The site on 7,8-dihydroneopterin aldolase from Hyphomicrobiales posed a mixed chemical problem. Glutamates and arginines lay among hydrophobic side chains, alongside a proline-containing loop that offered backbone groups and serine hydroxyls but no charge. An 82-residue helical minibinder had to complement all of these at once, replacing the water around any polar group it buried. All structures and effects described here were computed rather than measured, each effect coming from a comparison of predicted interfaces.

Target sequence: MKGVIDIVGLVLFAKHGVLDEEARIGQRFILDIKLEADVTEAVKHDRLADTVDYGEVVAVTESIFRGKRFYLIEAAAAHVASGILAHFPAVTNVRVTVKKPSAPISAVFDYVATTVERRRDG

Starting binder sequence: LIEKIRSIDFSDESSLSDEEIEEFLKVFRENKFELIKFLARFKDFVDDGGKLSNNSIEFLFILKRNFPNFVSDEFFYYILSN

Predicted structure:
């Protein structure tokens, strides 16, 4: 049985961006993460050990997202996607959206964003 | 007007007029690079041990109201607690 686990609106403070000022003062980013995994045993036995623990996904995501500065939010999103696949073998597909509401662009918007999707070689 | 923005002394007790504030807000609205550079100067001033005037603190509140995505709570708290 394929299951989807969503983490929506995860707020992380980080220093991604091309500007030196972005590296110095940082900003909030908002992440949406969609995972696909086999949840057959979790549904059958109602055990946390049989599923992808979304609490662990949040902790791993924060560590990966903040552990390295990237110029491009696409690179940061890809880094998170790859790290999630590496840390959670049961995940078969991961989709990461990174929203940047404070992008230094002279326009009115809620945010700019990118979405990266990675499969475990299927 | 950009040079006036770049030369603001954050310890200066002189208040900006309402007209000057609106001119600066217009510049920041039209040029987010100037806004983010200006915010970085706030951080640099405080990190160097500078004490913000009340008028500079008031202007930071105005910036937070007008650019809520750029003046984060984390940034605002950091500036005011140092």
């Amino acid at each position: 049985m394929k299951g989807v686990i969503d983490i929506v609106g995860l707020v992380l403070f980080a220093k991604h961006g091309v500007l030196d000022e972005e590296a110095r003062i940082g900003q909030r980013f908002i992440l949406d993460i969609k995972l696909e995994a086999d949840v057959t045993e979790a549904v059958k036995h109602d055990r946390l050990a049989d599923t992808v623990d979304y609490g662990e996904v949040v902790a791993v995501t924060e560590s990966i997202f903040r552990g390295k500065r990237f110029y491009l939010i696409e690179a940061a999103a890809a880094h998170v996607a790859s790290g999630i696949l590496a840390h959670f073998p049961a995940v078969t597909n991961v989709r990461v959206t990174v929203k940047k509401p404070s992008a230094p662009i002279s326009a009115v918007f809620d945010y700019v964003a990118t979405t990266v999707e990675r499969r475990r070689d299927g | 007007l950009i040079e006036k923005i770049r030369s603001i002394d954050f310890s200066d007790e002189s208040s900006l007029s309402d007209e000057e504030i609106e001119e600066f807000l217009k510049v920041f609205r039209e040029n987010k690079f100037e806004l983010i550079k200006f915010l970085a100067r706030f951080k640099d001033f405080v990190d160097d041990g500078g004490k913000l005037s009340n008028n500079s603190i008031e202007f930071l509140f105005i910036l937070k109201r007008n650019f809520p995505n750029f003046v984060s709570d984390e940034f605002f708290y950091y500036i005011l607690s140092n």

In the starting model, binder helix 3 ran from target P104 and I105 past L19 and E21 to R24 and I25. A binder loop met target P101 to P104, and helix 5 reached target F13, I25 and R28. Every edit was made in the binder and compared with the parent sequence, meaning the best design up to that point.

## Trial 1: A40Y

The edit modeled here was A40Y, and it appeared to impair binding severely. Binder A40, in helix 3, had rested against target E21, whereas the tyrosine variant could not be placed reliably on the target. A phenol ring probably needed more room than the methyl group had occupied.

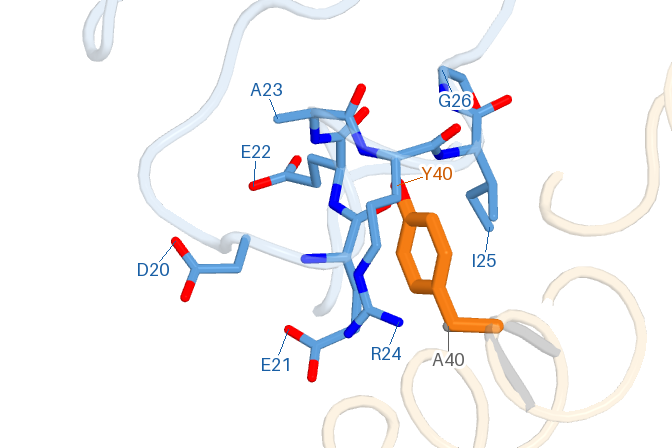
A40Y laid onto the earlier pose beside target D20 to G26, with the old side chain gray, the new one orange and target residues blue. Only one of the repeated predictions is pictured each time, with dashes for its possible hydrogen bonds; only those that persist from model to model count as bonds in the text.

## Trial 2: E74L

With E74L, recognition of the target was predicted to deteriorate. In helix 5, binder E74 had lain against target F13 and R28 and formed a salt bridge with the arginine. Leucine could offer nonpolar surface but no charge, which may explain why the variant had no dependable pose.

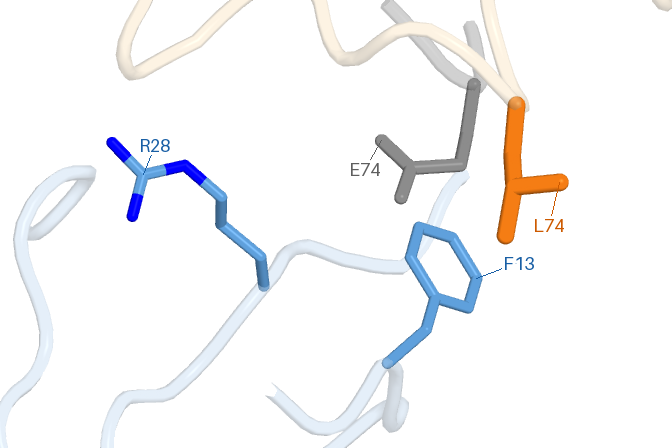
E74L with target F13 and R28.

## Trial 3: E30N+K37N

E30N+K37N appeared detrimental to predicted binding. Binder E30, in helix 2, had made a backbone hydrogen bond to target S106, and K37, in helix 3, had touched target E21. The variant's placement was uncertain. Removing a positive charge beside a glutamate was a plausible cost, but the two edits could not be separated.

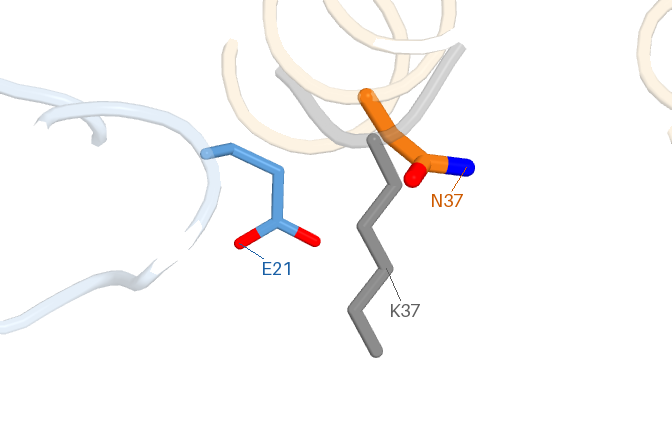
K37N with target E21.

## Trial 4: A40Q+D44I

When A40Q+D44I was modeled, binding appeared greatly weakened. These helix 3 positions had supplied the alanine contact with target E21 and a salt bridge to target R24, and no convincing complex emerged after the change. Glutamine may have crowded position 40, as suspected for tyrosine, while isoleucine could not pair with arginine. Either or both could have been responsible.

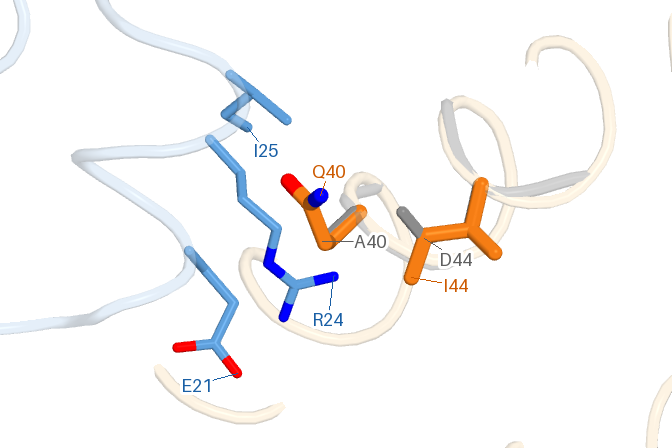
A40Q+D44I laid onto the earlier pose, with target E21, R24 and I25.

## Trial 5: N69D

With N69D, recognition was expected to continue essentially unaltered. Binder loop residue N69 had touched target P101 and made a backbone hydrogen bond to S102. In a shifted pose, the aspartate formed a salt bridge and a backbone-to-backbone hydrogen bond with target R28, and also hydrogen-bonded to S102.

Binder I36 and A40 now reached target I25, and binder F70 reached target Q27. However, binder K32 lost its contacts with target I105 and S106, and F70 left target A103. The gains and losses apparently offset each other, and the starting design remained the parent sequence.

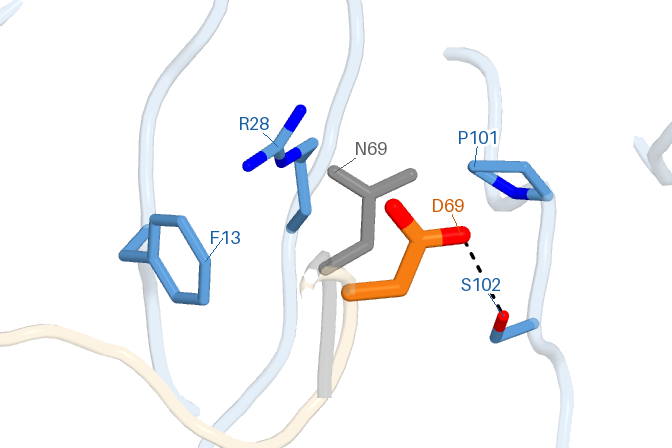
N69D with target F13, R28, P101 and S102, the old binder laid onto the new pose.

## Trial 6: R29T+F70A

R29T+F70A appeared highly beneficial to predicted binding. In the binder loop, the F70 ring had covered target S102, A103 and P104; alanine instead made a backbone hydrogen bond to S102. Position 29, in helix 2, stayed peripheral, grazing target S106 as arginine and A107 and V108 as threonine.

Nearby, binder K32 exchanged its earlier contacts with target P104, I105 and S106 for a backbone-to-backbone hydrogen bond with I105. Binder E30 gained the same kind of bond with target A107, and binder N31 settled against target S106. Smaller side chains may have let the two main chains pair more closely, although neither edit was tested alone. Both were carried forward in the new parent sequence.

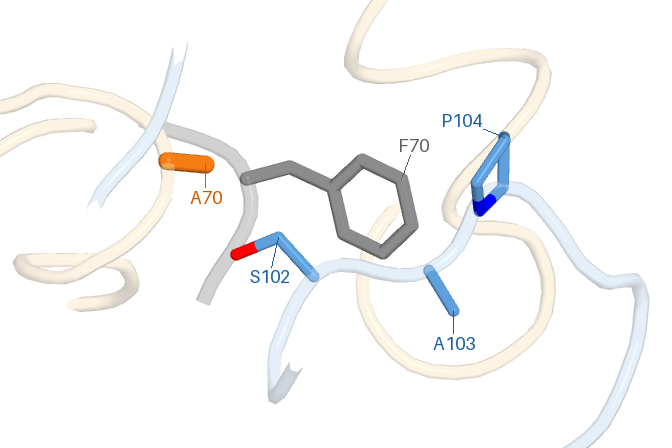
F70A with target S102, A103 and P104.

## Trial 7: E30L

Modeling E30L suggested a severe impairment of binding. Binder E30, in helix 2, had paired its backbone with that of target A107, but the leucine variant lacked a trustworthy pose. Leucine has the same backbone groups, so that bond alone did not explain the loss.

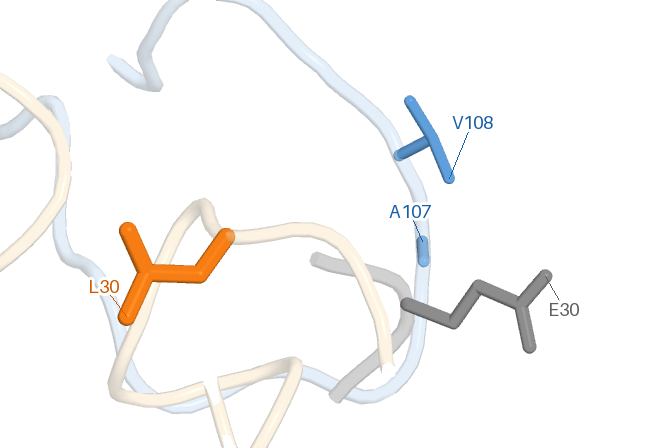
E30L laid onto the earlier pose, with target A107 and V108.

## Trial 8: A70N

With A70N, recognition was predicted to deteriorate sharply. Binder A70 had made the loop's backbone hydrogen bond to target S102, and with asparagine the docking became uncertain. The position seemed to need a small residue more than additional hydrogen-bonding groups.

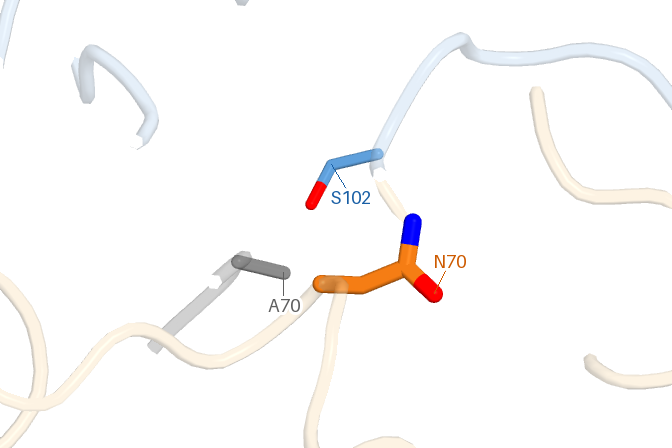
A70N with target S102.

## Trial 9: K43L

K43L appeared beneficial to modeled binding. In helix 3, binder K43 had lain against target R24 and I25, and leucine kept only the R24 contact. Binder I36 also lost touch with target I25, as did binder S72 with target R28. The gain may have come from removing a positive charge beside the arginine while keeping a hydrocarbon surface against it. K43L joined the parent sequence.

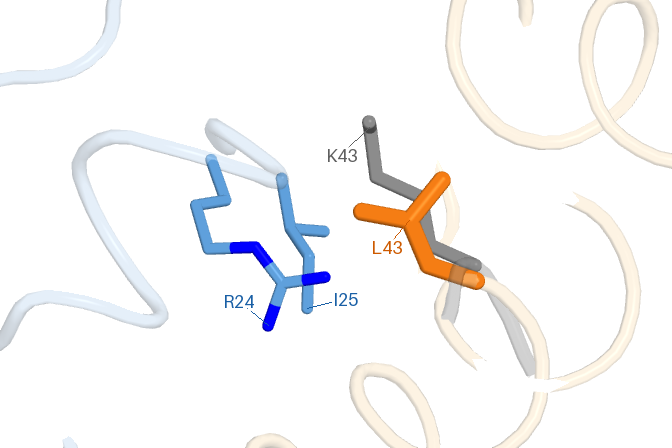
K43L with target R24 and I25.

## Trial 10: K37H+A70T

The pair modeled here was K37H+A70T, and it appeared to impair binding greatly. In helix 3, histidine replaced the salt bridge that binder K37 by then made to target E21 with a hydrogen bond. Threonine at loop position 70 still hydrogen-bonded to target S102, and binder N69 gained a hydrogen bond to target R28.

Against this, the binder lost the K32 backbone bond to target I105, the A40 contact with target E21 and the D73 salt bridge to target R28. Weaker charge pairing and extra bulk in the loop were both plausible causes.

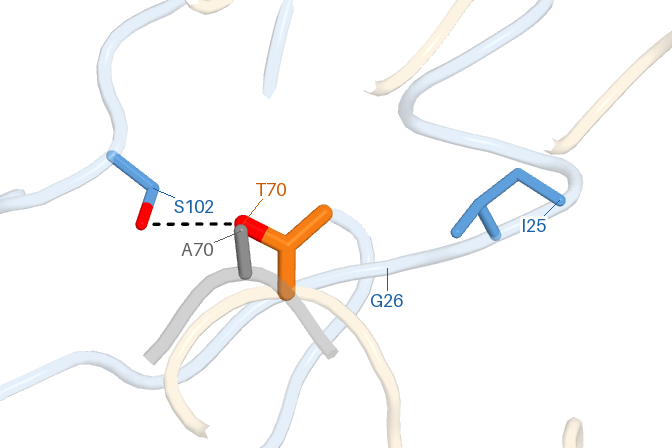
A70T with target I25, G26 and S102.

## Trial 11: N31F

With N31F, recognition was expected to become much poorer. Binder N31, in the loop joining helices 2 and 3, had rested on target S106, flanked by residues that bonded to the target backbone. No reliable arrangement was found for phenylalanine, whose ring may have disturbed this short connection.

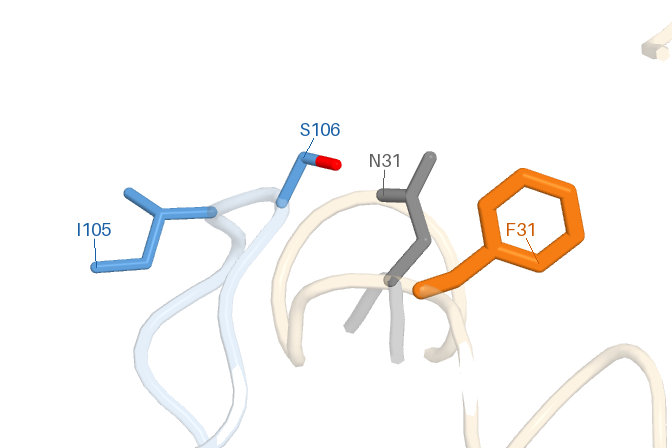
N31F laid onto the earlier pose, with target I105 and S106.

## Trial 12: N31V

N31V appeared strongly detrimental to predicted binding. The binder loop's contact with target S106 again gave way to an uncertain pose. Valine is much smaller than phenylalanine, so size alone was an unlikely explanation. Both results suggested a need for asparagine's polarity or its tolerance of unusual turn geometry.

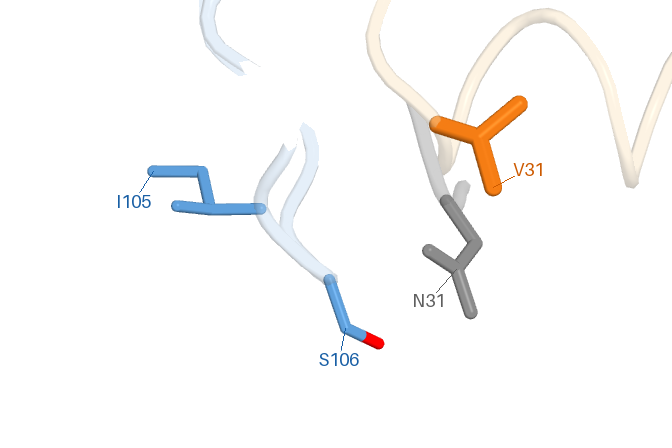
N31V laid onto the earlier pose, with target I105 and S106.

## Trial 13: S72A

When S72A was modeled, it appeared to enhance binding. This binder loop residue lay against target F13 both before and after, so no new contact accounted for the gain. A methyl group probably suited the aromatic ring better than a hydroxyl, which is costly to remove from water. S72A was retained in the parent sequence.

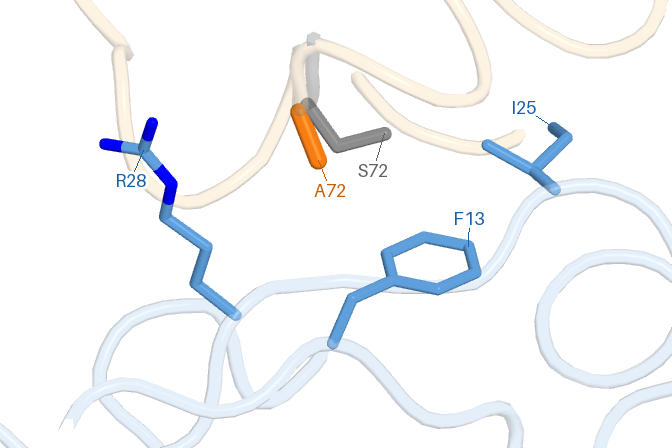
S72A with target F13, I25 and R28.

## Trial 14: K32E

With K32E, recognition was predicted to decline steeply. Binder K32, in helix 3, had lain along target S102 and P104 while its backbone bonded to I105. Glutamate engaged only S102, through contact and a hydrogen bond. Binder L43 gained target I25, but binder E30 and I36 lost target V108 and E22, respectively. The shorter, oppositely charged side chain seemed unable to hold this segment in register with the target loop.

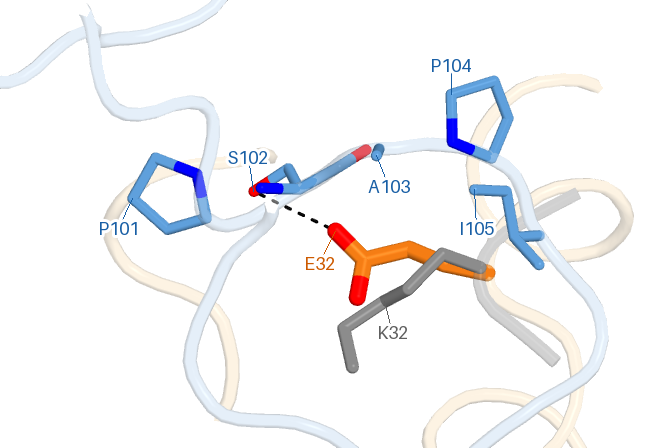
K32E with target P101 to I105.

## Trial 15: E74T+F75M

E74T+F75M appeared very harmful to computed binding. In helix 5, binder E74 had touched target F13 and binder F75 had rested on target I25; the variant could not be docked with confidence. Threonine is shorter than glutamate and less suited to helices, while methionine replaced a rigid ring with a flexible chain. Their separate contributions remained unknown.

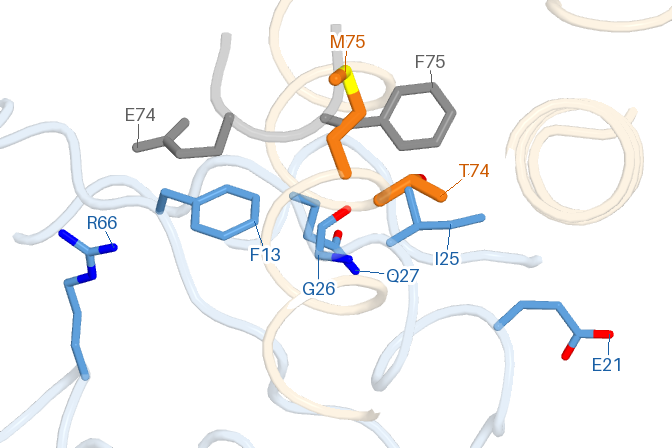
E74T+F75M laid onto the earlier pose, with target residues including F13, I25 and Q27.

## Trial 16: L39F+E74D

Modeling L39F+E74D indicated greatly impaired binding. Binder L39, in helix 3, had fitted against target I25, which phenylalanine only brushed. In helix 5, shortening E74 to aspartate kept the charge but lost target F13, leaving no consistent partner.

Binder N69 gained a backbone hydrogen bond to target S102 and binder V71 reached target I25, while binder A40 lost target E21. Shape and reach therefore seemed to matter even when chemical class was conserved, though neither edit could be blamed alone.

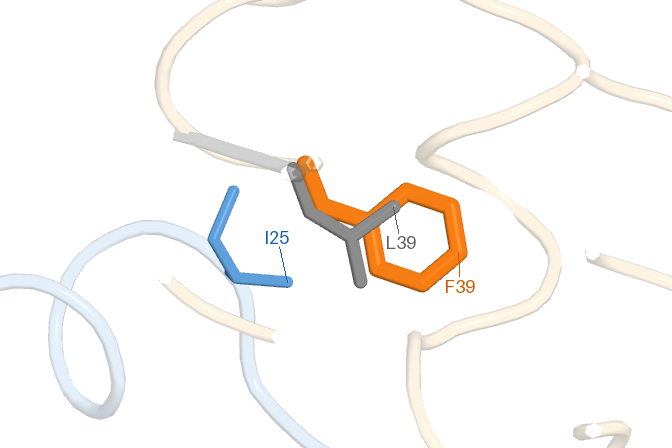
L39F with target I25.

## The resulting design and the preferences of the site

The best design carried R29T+K43L+F70A+S72A. Its interface was modeled with confidence, and it was predicted to bind far better than the starting design.

Final binder sequence: LIEKIRSIDFSDESSLSDEEIEEFLKVFTENKFELIKFLARFLDFVDDGGKLSNNSIEFLFILKRNFPNAVADEFFYYILSN

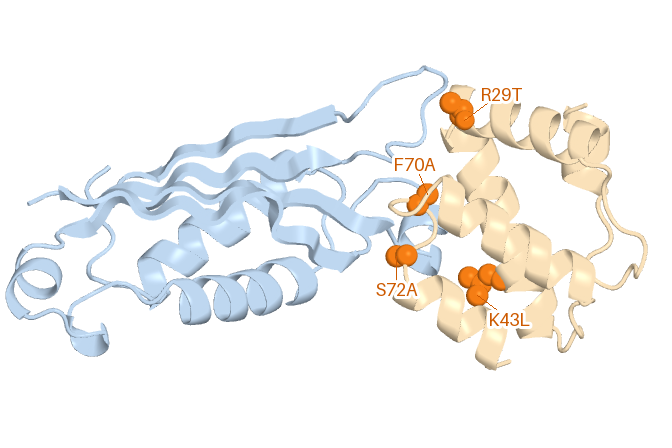
The final complex, with the target pale blue, the binder pale orange and the side chains that differ from the start as orange spheres.

The predictions favored a binder whose backbone could hydrogen-bond to the target: E30 to target A107, K32 to target I105, N69 to target R28 and A70 to target S102. Side chains still mattered at most of these positions. Glutamate at binder position 30, asparagine at the adjoining 31, lysine at 32 and a small alanine at 70 were preferred, whereas 69 accepted either asparagine or aspartate.

Around these bonds, the favored design placed nonpolar side chains of suitable size: binder F33 on target L19 and P104, L39 and F75 on target I25, A40 on target E21, L43 on target R24 and A72 on target F13. Binder D44 and D73 paired with target R24 and R28, respectively, and every variant that replaced the long glutamate at 74 fared worse. The predictions argued against bulk at binder positions 40 and 70, hydrophobic replacements at 30 and 31, an acidic residue at 32 and a positive charge at 43.